# Shaping an antibody against a Nocardia helical domain

Our target was a Nocardia protein containing a three-helix bundle dimerization domain.

Target sequence: MHSPVTSVRPTDLALDQAVALHAAAVRLEDEFDGLVADEAIEQSLRSAYEHVAEHATIDNFLPLLAERYTREWLYALVGQHSDRT

Starting antibody Fv: VH: QVQLVQSGAEVKKPGASVKVSCKAFGYTFTDYSIHWVRQAPGQGLEWVGWINLDSGDTRYAQKFQGRVTMTRDTSISTAYMELSRLRSDDTAVYYCARGIGYKSRLTFAYWGQGTMVTVSS VL: DIQMTQSPSSVSASVGDRVTIACQASQSILRELNWYQQRPGKAPQLLIYKASTLLSGVPSRFSGSGSGTDFTLTINSLQPEDFATYYCQQGYIGPLTFGGGTKLEIK

Computed backbone of the complex, before any changes:
Amino acid sequence: MHSPVTSVRPTDLALDQAVALHAAAVRLEDEFDGLVADEAIEQSLRSAYEHVAEHATIDNFLPLLAERYTREWLYALVGQHSDRT
Amino acid sequence: QVQLVQSGAEVKKPGASVKVSCKAFGYTFTDYSIHWVRQAPGQGLEWVGWINLDSGDTRYAQKFQGRVTMTRDTSISTAYMELSRLRSDDTAVYYCARGIGYKSRLTFAYWGQGTMVTVSS
Amino acid sequence: DIQMTQSPSSVSASVGDRVTIACQASQSILRELNWYQQRPGKAPQLLIYKASTLLSGVPSRFSGSGSGTDFTLTINSLQPEDFATYYCQQGYIGPLTFGGGTKLEIK
Repeated sequence: MHSPVTSVRPTDLALDQAVALHAAAVRLEDEFDGLVADEAIEQSLRSAYEHVAEHATIDNFLPLLAERYTREWLYALVGQHSDRT
Repeated sequence: QVQLVQSGAEVKKPGASVKVSCKAFGYTFTDYSIHWVRQAPGQGLEWVGWINLDSGDTRYAQKFQGRVTMTRDTSISTAYMELSRLRSDDTAVYYCARGIGYKSRLTFAYWGQGTMVTVSS
Repeated sequence: DIQMTQSPSSVSASVGDRVTIACQASQSILRELNWYQQRPGKAPQLLIYKASTLLSGVPSRFSGSGSGTDFTLTINSLQPEDFATYYCQQGYIGPLTFGGGTKLEIK
């Protein structure tokens, strides 16, 4: 008998969501290598996912949407220094 | 045996430019970003900017925007920082630095020996 | 930008003393706090990263603690080679920023 209560916490994600979020984290970490700590990116991505999941019906694209929001937020934090190159 | 070796000291007039080099040894050059940090005499450390040695992307501290250019030549494993329109308050030691690596990329374990740039009339 | 406030700016101490140096970030940086030692005329050298992890080869008399905004470096039983300037640095988000430094001098 398995625990029947579905968890809504990010740590209890379905496997396909967890795999997609891991891939998103890796892409962001590579993109922001040397500008933003990996832990900061991972925390921001978790927060973005929780936000988009809370405000939407179940959607296969939630990890990609979370990645896009996280990328935009990270650019806002660091982008004030990159507009000249 | 990671080592960063910088070019020698420079004396410049106000309004001139300076280009400092940082040659990397003992690792695959493009696997790690290079940061530039400066220190005026008797003062603390100040981050100047960063370059991704694989992509060539850069980010600069706001006070240097428009005056600094960071580049690299991957064929000789060398990063460069050029600072233009020099003023006397640009007098400092300029360091290149590299992160530890995985999960600690913004932790500077490896530093060049520093390049003193003196700007005086 | 994340401001790093380091205190004290200087401290006089004797060999064998215990010294504690504080570093405060203007916003949470999680545990992304680094400590460096700089001897006169030399480049900074990393001591501690991730707030509390000693770099290989750093003596165990050095320790770091803290998370969020408040961090400390502690040096137990000072040795003659420990008289130097110490800097904290946030490695959370660029632009990267350093504390103003703490000069540790022989009393």

The site centred on the target's loop from Asp33 to Ala37, flanked by acidic helical residues, and extended to a second stretch around Leu77 and His81. I number each chain sequentially, without an antibody numbering scheme, and call the best design at each stage the template. Every structure here, and every gain, loss or tie, was computed rather than measured.

## 1. Heavy-chain Lys103→Asn, light-chain Glu32→Asn

Predicted binding by the candidate with heavy-chain Lys103→Asn and light-chain Glu32→Asn trailed that of the template. The lysine had formed salt bridges with target Glu29 and Glu42, whereas its replacement made no lasting contact. Light-chain Asn32 gained a hydrogen bond to target Glu39, apparently too little compensation.

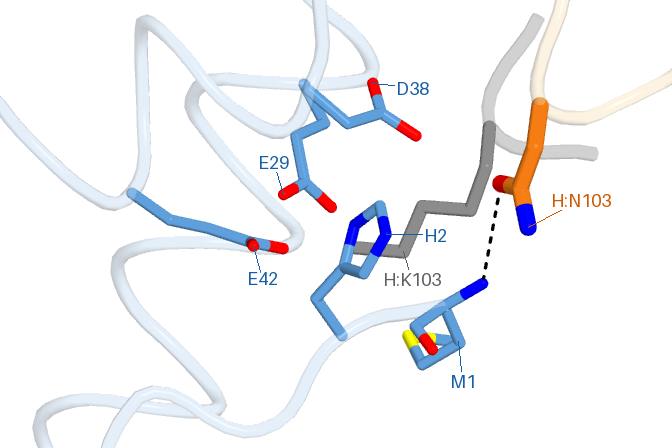
Heavy-chain Lys103→Asn near target Glu29, Asp38 and Glu42, with the old side chain gray, the new one orange and target residues blue. Dashes in these pictures mark polar contacts in a single prediction; only those that persist from model to model count as bonds in the text.

## 2. Heavy-chain Lys103→Arg, light-chain Tyr92→Leu

Once heavy-chain Lys103→Arg and light-chain Tyr92→Leu were introduced, modelled binding became neither tighter nor weaker, and the template stayed. Arginine preserved the positive charge, pairing with target Glu39 and Glu42 instead of Glu29 and Glu42. Leucine, like tyrosine, hydrogen-bonded backbone to backbone with target Ala37 and rested against Ala40.

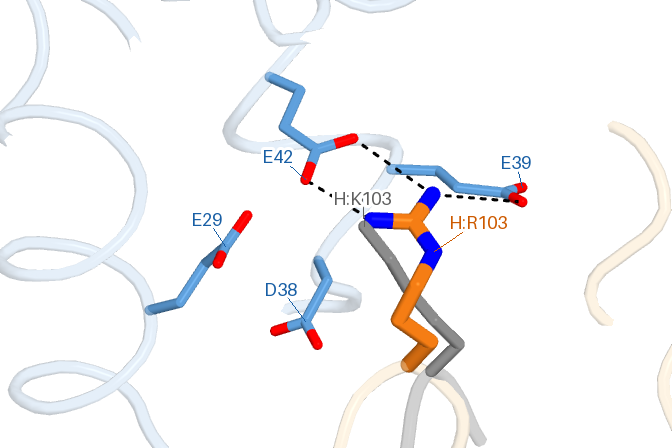
Heavy-chain Lys103→Arg near target Glu29, Glu39 and Glu42.

## 3. Light-chain Gly91→Ser and Pro95→Gln

Light-chain Gly91→Ser and Pro95→Gln rendered the antibody a less potent binder in the prediction. Neither position made much contact before or after. Elsewhere, heavy-chain His35 and Trp50 lost hydrogen bonds to the target loop's backbone, suggesting an indirect disturbance.

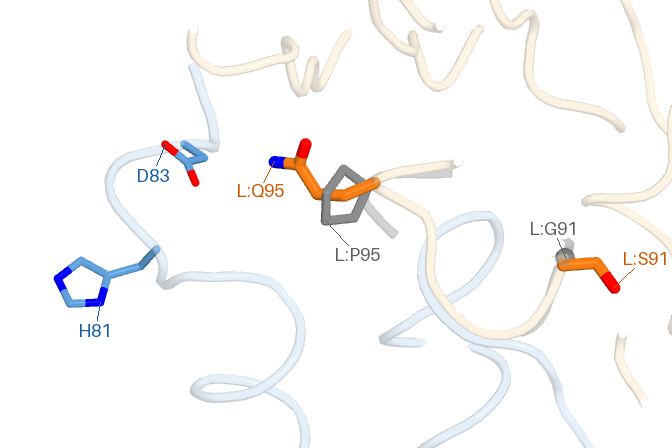
Light-chain Gly91→Ser and Pro95→Gln, with target His81 and Asp83.

## 4. Heavy-chain Trp50→Tyr and Arg105→Asp

With heavy-chain Trp50→Tyr and Arg105→Asp, computed binding fell far behind the template's, and no reliable complex emerged. The tryptophan had covered target Asp33 through Leu35, while the arginine had paired with Asp33 and Asp38. Placing another acid beside those two plausibly caused repulsion.

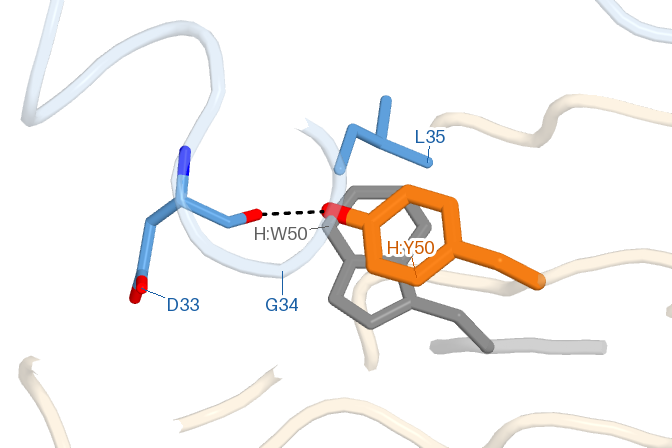
Heavy-chain Trp50→Tyr, with target Asp33, Gly34 and Leu35.

## 5. Heavy-chain Arg105→Lys, light-chain Pro95→Leu

Once heavy-chain Arg105→Lys and light-chain Pro95→Leu went in, the antibody became a weaker predicted binder. Lysine kept the salt bridge to target Asp33 but lost the one to Asp38. Leucine, replacing a proline with no steady contact, only grazed target Val78.

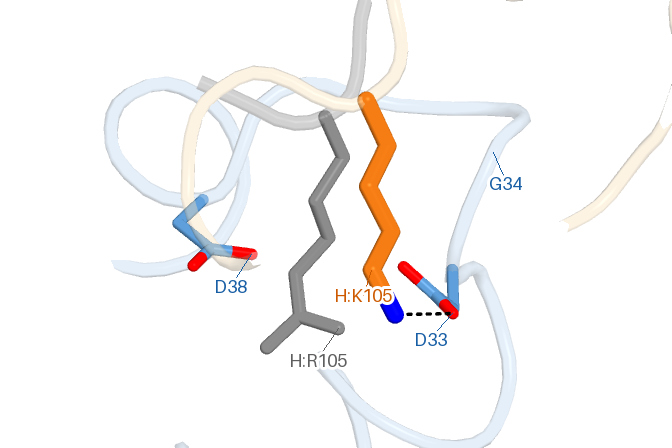
Heavy-chain Arg105→Lys near target Asp33 and Asp38.

## 6. Heavy-chain Ser33→Phe and Arg105→Lys

Heavy-chain Ser33→Phe and Arg105→Lys made modelled binding more potent, and this candidate became the template. Where serine had merely brushed target Asp33, phenylalanine lay against Asp33 and Gly34. The antibody shifted, giving up hydrogen bonds to that loop but bringing light-chain Ile93 against target His81. Since the lysine again lacked the bridge to target Asp38, the ring seems the likelier contributor.

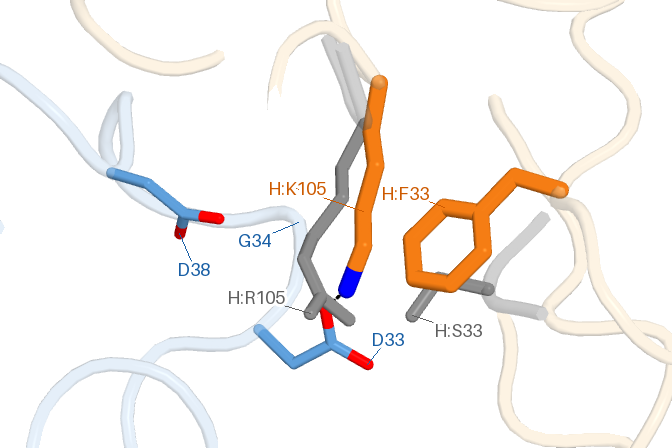
Heavy-chain Ser33→Phe and Arg105→Lys, with target Asp33, Gly34 and Asp38.

## 7. Light-chain Glu32→Leu and Ile93→Pro

Expected binding with light-chain Glu32→Leu and Ile93→Pro lagged far behind the template's, and the antibody could not be placed with confidence. The glutamate had sat near the like-charged target Glu39, while the isoleucine had touched Val36, Leu77, Val78 and His81. Proline may have sacrificed that packing and distorted the antibody's loop.

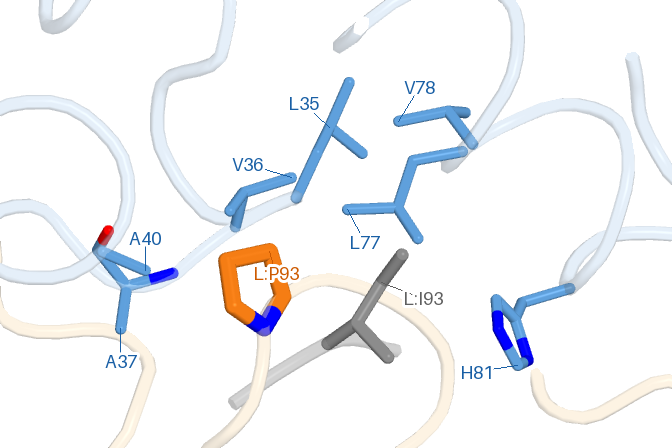
Light-chain Ile93→Pro, overlaid on the template's pose, with target Val36, Leu77, Val78 and His81.

## 8. Light-chain Leu30→Gly and Ile93→Thr

Once light-chain Leu30→Gly and Ile93→Thr were introduced, predicted binding became much weaker, with no dependable pose. Glycine removed the side chain that had met target Ala40 and Gln43, and threonine put a hydroxyl into a largely hydrophobic contact. Either could have been costly.

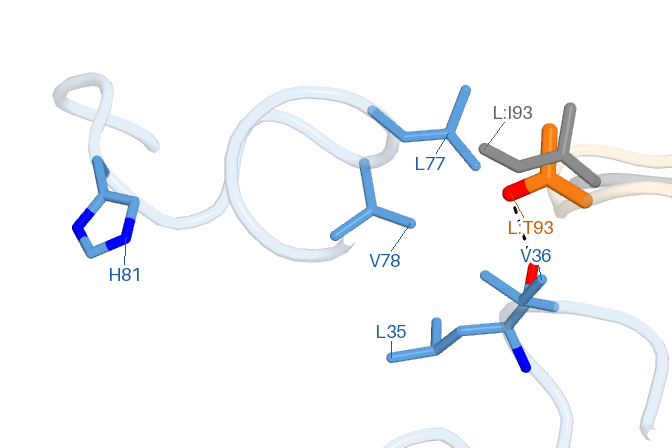
Light-chain Ile93→Thr, with target Val36, Leu77, Val78 and His81.

## 9. Heavy-chain Phe33→Ile, light-chain Gly94→Glu

Heavy-chain Phe33→Ile and light-chain Gly94→Glu left computed binding far less potent and the complex uncertain. The ring over target Asp33 and Gly34 was gone. The glycine had hydrogen-bonded to the backbone of target Leu35, a close approach that may not suit a charged side chain.

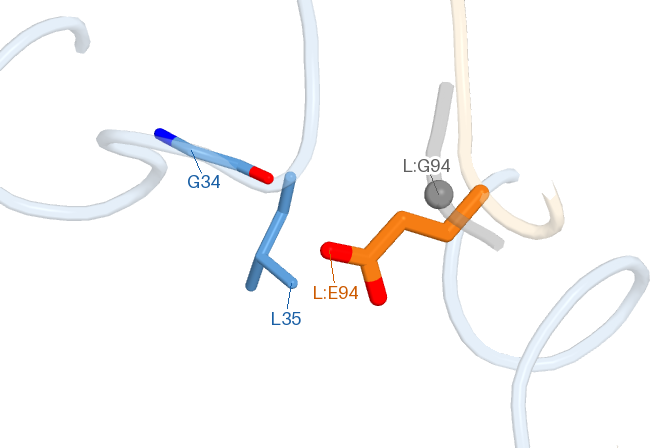
Light-chain Gly94→Glu, with target Gly34 and Leu35.

## 10. Heavy-chain Phe33→Arg, light-chain Tyr92→Thr

Modelled binding with heavy-chain Phe33→Arg and light-chain Tyr92→Thr fell far short of the template's. Notice that arginine gained a salt bridge to target Asp33. However, threonine lost tyrosine's contact with target Ala40, and light-chain Ile93 left target Val36. The lost packing may have outweighed the new charge pair.

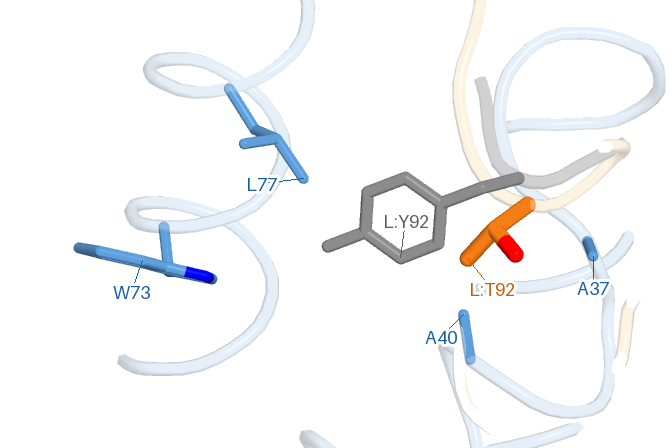
Light-chain Tyr92→Thr, with target Ala37, Ala40 and Leu77.

## 11. Heavy-chain Phe33→Ser, light-chain Tyr92→Asp

With heavy-chain Phe33→Ser and light-chain Tyr92→Asp in place, the antibody became a far weaker predicted binder, lacking a trustworthy pose. This removed the rings contacting target Asp33, Gly34 and Ala40, and added negative charge that probably suited this acidic site poorly.

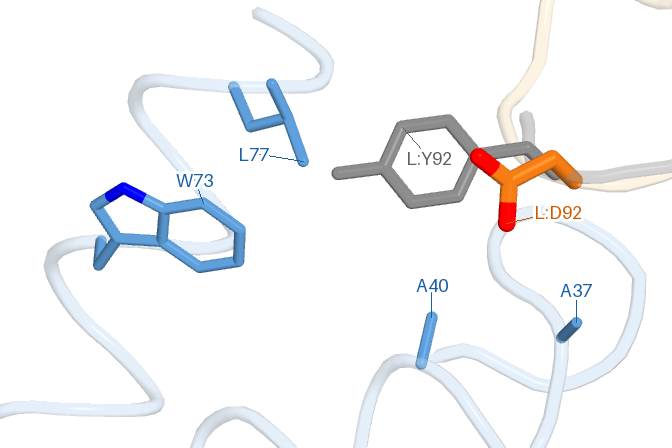
Light-chain Tyr92→Asp, with target Ala37, Ala40 and Leu77.

## 12. Heavy-chain Arg59→Glu and Leu106→Tyr

Heavy-chain Arg59→Glu and Leu106→Tyr sharply reduced expected binding potency, and no convincing complex emerged. The arginine had touched target Leu35, although near the like-charged Arg84. The leucine had sat against target Gly34, where tyrosine may have been too bulky.

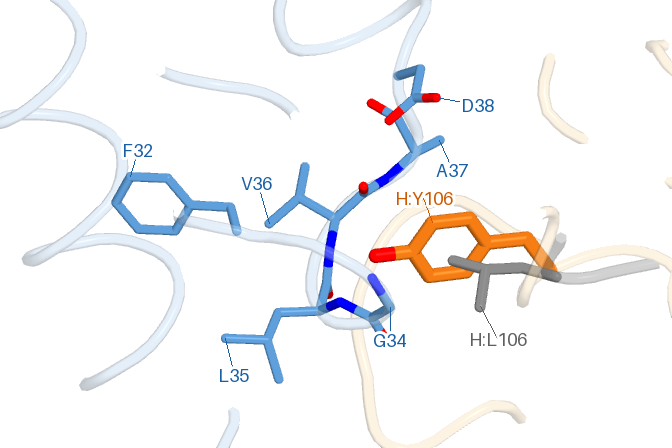
Heavy-chain Leu106→Tyr, overlaid on the template's pose, with target Gly34 through Asp38.

## 13. Light-chain Leu30→Met and Pro95→Leu

Predicted binding with light-chain Leu30→Met and Pro95→Leu surpassed the template's, and both substitutions were carried forward. Methionine retained the contacts with target Ala40 and Gln43, while the new leucine settled against His81, which proline had only skimmed. The same leucine made little contact in candidate 5, so any benefit may have depended on the shifted pose.

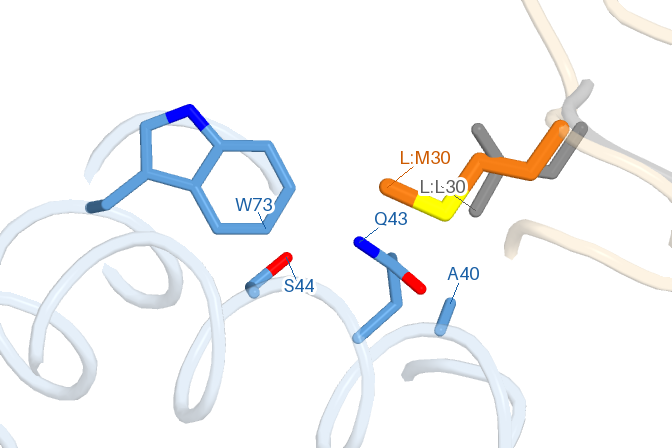
Light-chain Leu30→Met near target Ala40 and Gln43.

## 14. Heavy-chain Tyr102→Glu, light-chain Glu32→Leu

Once heavy-chain Tyr102→Glu and light-chain Glu32→Leu were introduced, the antibody became a tighter modelled binder and our new template. Heavy-chain position 102 went from no stable contact to grazing target Asp38. Leucine removed a negative charge beside target Glu39 and packed against Glu39 and Ala40, plausibly explaining the gain. That also points suspicion at the proline in candidate 7.

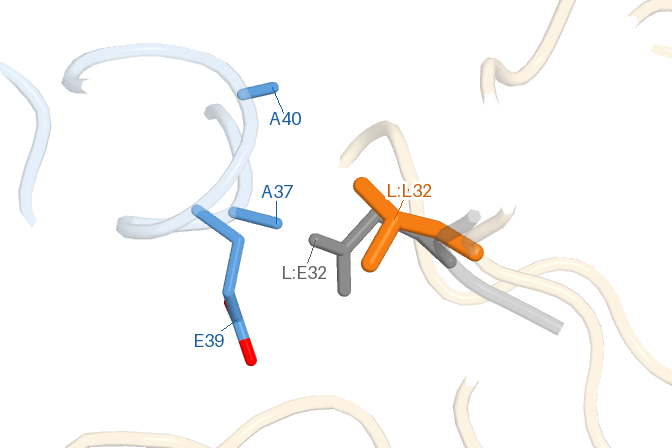
Light-chain Glu32→Leu near target Ala37, Glu39 and Ala40.

## 15. Heavy-chain Lys105→Arg, light-chain Tyr92→Trp

Heavy-chain Lys105→Arg and light-chain Tyr92→Trp rendered computed binding less potent. Arginine kept the bridge to target Asp33, and tryptophan added contact with Trp73, so the local contacts do not explain the decline. Losses elsewhere may, including the bridge from heavy-chain Lys103 to target Glu29.

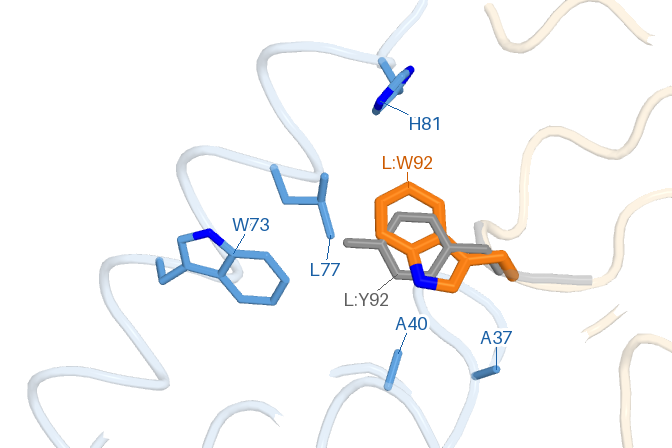
Light-chain Tyr92→Trp, with target Ala40, Trp73 and Leu77.

## 16. Heavy-chain Trp50→Phe, light-chain Tyr92→His

Expected binding with heavy-chain Trp50→Phe and light-chain Tyr92→His trailed the template's by a wide margin. Phenylalanine still touched target Gly34 but, lacking tryptophan's ring NH, lost the hydrogen bond to its backbone. The smaller, more polar histidine kept target Ala40 but lost tyrosine's contact with Leu77.

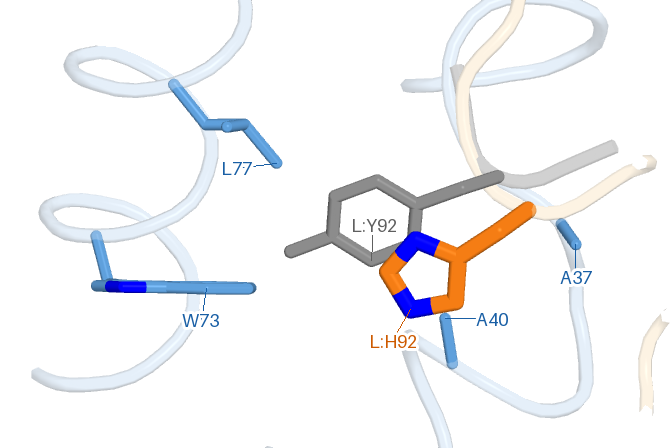
Light-chain Tyr92→His, with target Ala37, Ala40 and Leu77.

## 17. Heavy-chain Arg59→Lys, light-chain Tyr92→Val

After heavy-chain Arg59→Lys and light-chain Tyr92→Val, the antibody became a much weaker predicted binder. Lysine preserved the contact with target Leu35. Valine kept the backbone bond to target Ala37 but lost Ala40 and Leu77, suggesting that it was too short.

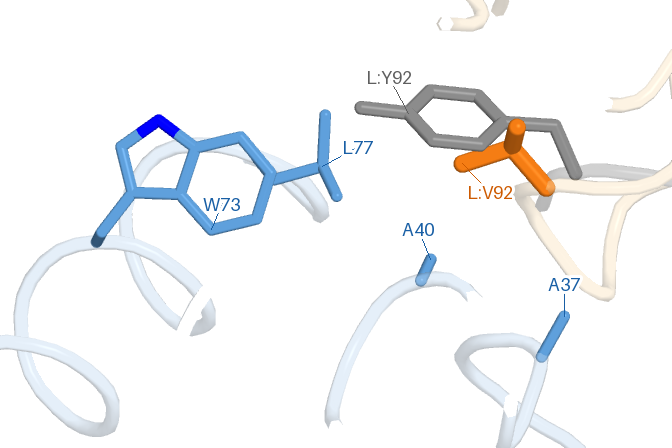
Light-chain Tyr92→Val, with target Ala37, Ala40 and Leu77.

## 18. Heavy-chain Leu106→Asn, light-chain Gly94→Asn

Heavy-chain Leu106→Asn and light-chain Gly94→Asn made modelled binding far less potent. The heavy-chain asparagine lost leucine's contact with target Ala37, while the light-chain one kept the backbone bond to Leu35 and added packing there. Hydrogen bonds to target Asp33 and His81 also disappeared elsewhere, suggesting a broader loosening.

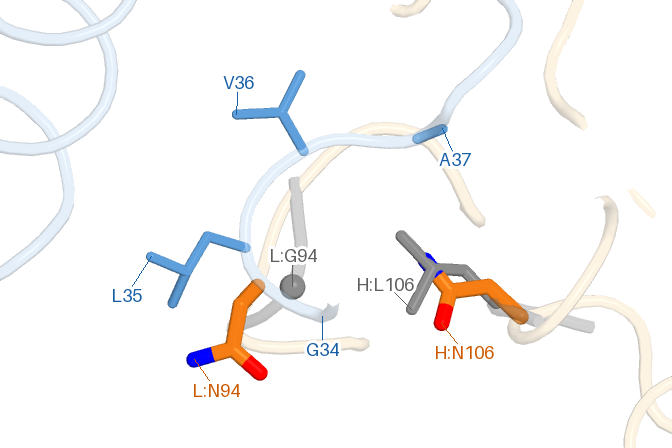
Heavy-chain Leu106→Asn and light-chain Gly94→Asn, with target Gly34 through Ala37.

## What this target wants

Candidate 14 was the best overall, with a confidently modelled interface and far better predicted binding than the start. It carried heavy-chain Ser33→Phe, Tyr102→Glu and Arg105→Lys, plus light-chain Leu30→Met, Glu32→Leu and Pro95→Leu.

Final sequence: VH: QVQLVQSGAEVKKPGASVKVSCKAFGYTFTDYFIHWVRQAPGQGLEWVGWINLDSGDTRYAQKFQGRVTMTRDTSISTAYMELSRLRSDDTAVYYCARGIGEKSKLTFAYWGQGTMVTVSS VL: DIQMTQSPSSVSASVGDRVTIACQASQSIMRLLNWYQQRPGKAPQLLIYKASTLLSGVPSRFSGSGSGTDFTLTINSLQPEDFATYYCQQGYIGLLTFGGGTKLEIK

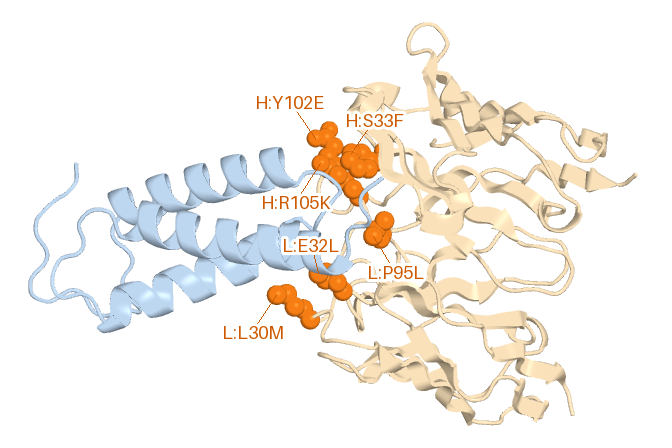
The final complex, with the target pale blue, the antibody pale orange and side chains that differ from the start as orange spheres.

So what should you take away? Substitutions came in pairs, so each positional preference is an inference. Around the target's loop, the predictions favor aromatic heavy-chain Phe33 and Trp50, hydrophobic heavy-chain Leu106, and backbone hydrogen bonds from light-chain Tyr92 and Gly94. They favor positive charges at heavy-chain 103 and 105, facing the target's acids, and hydrophobic side chains at light-chain 30, 32, 93 and 95, around target Ala40, Leu77 and His81. At light-chain 92 they favor tyrosine, although leucine was tolerated early on.

They argue against acids directly facing the target's acids, short or more polar replacements at light-chain 92, and disturbing light-chain Ile93 or Gly94.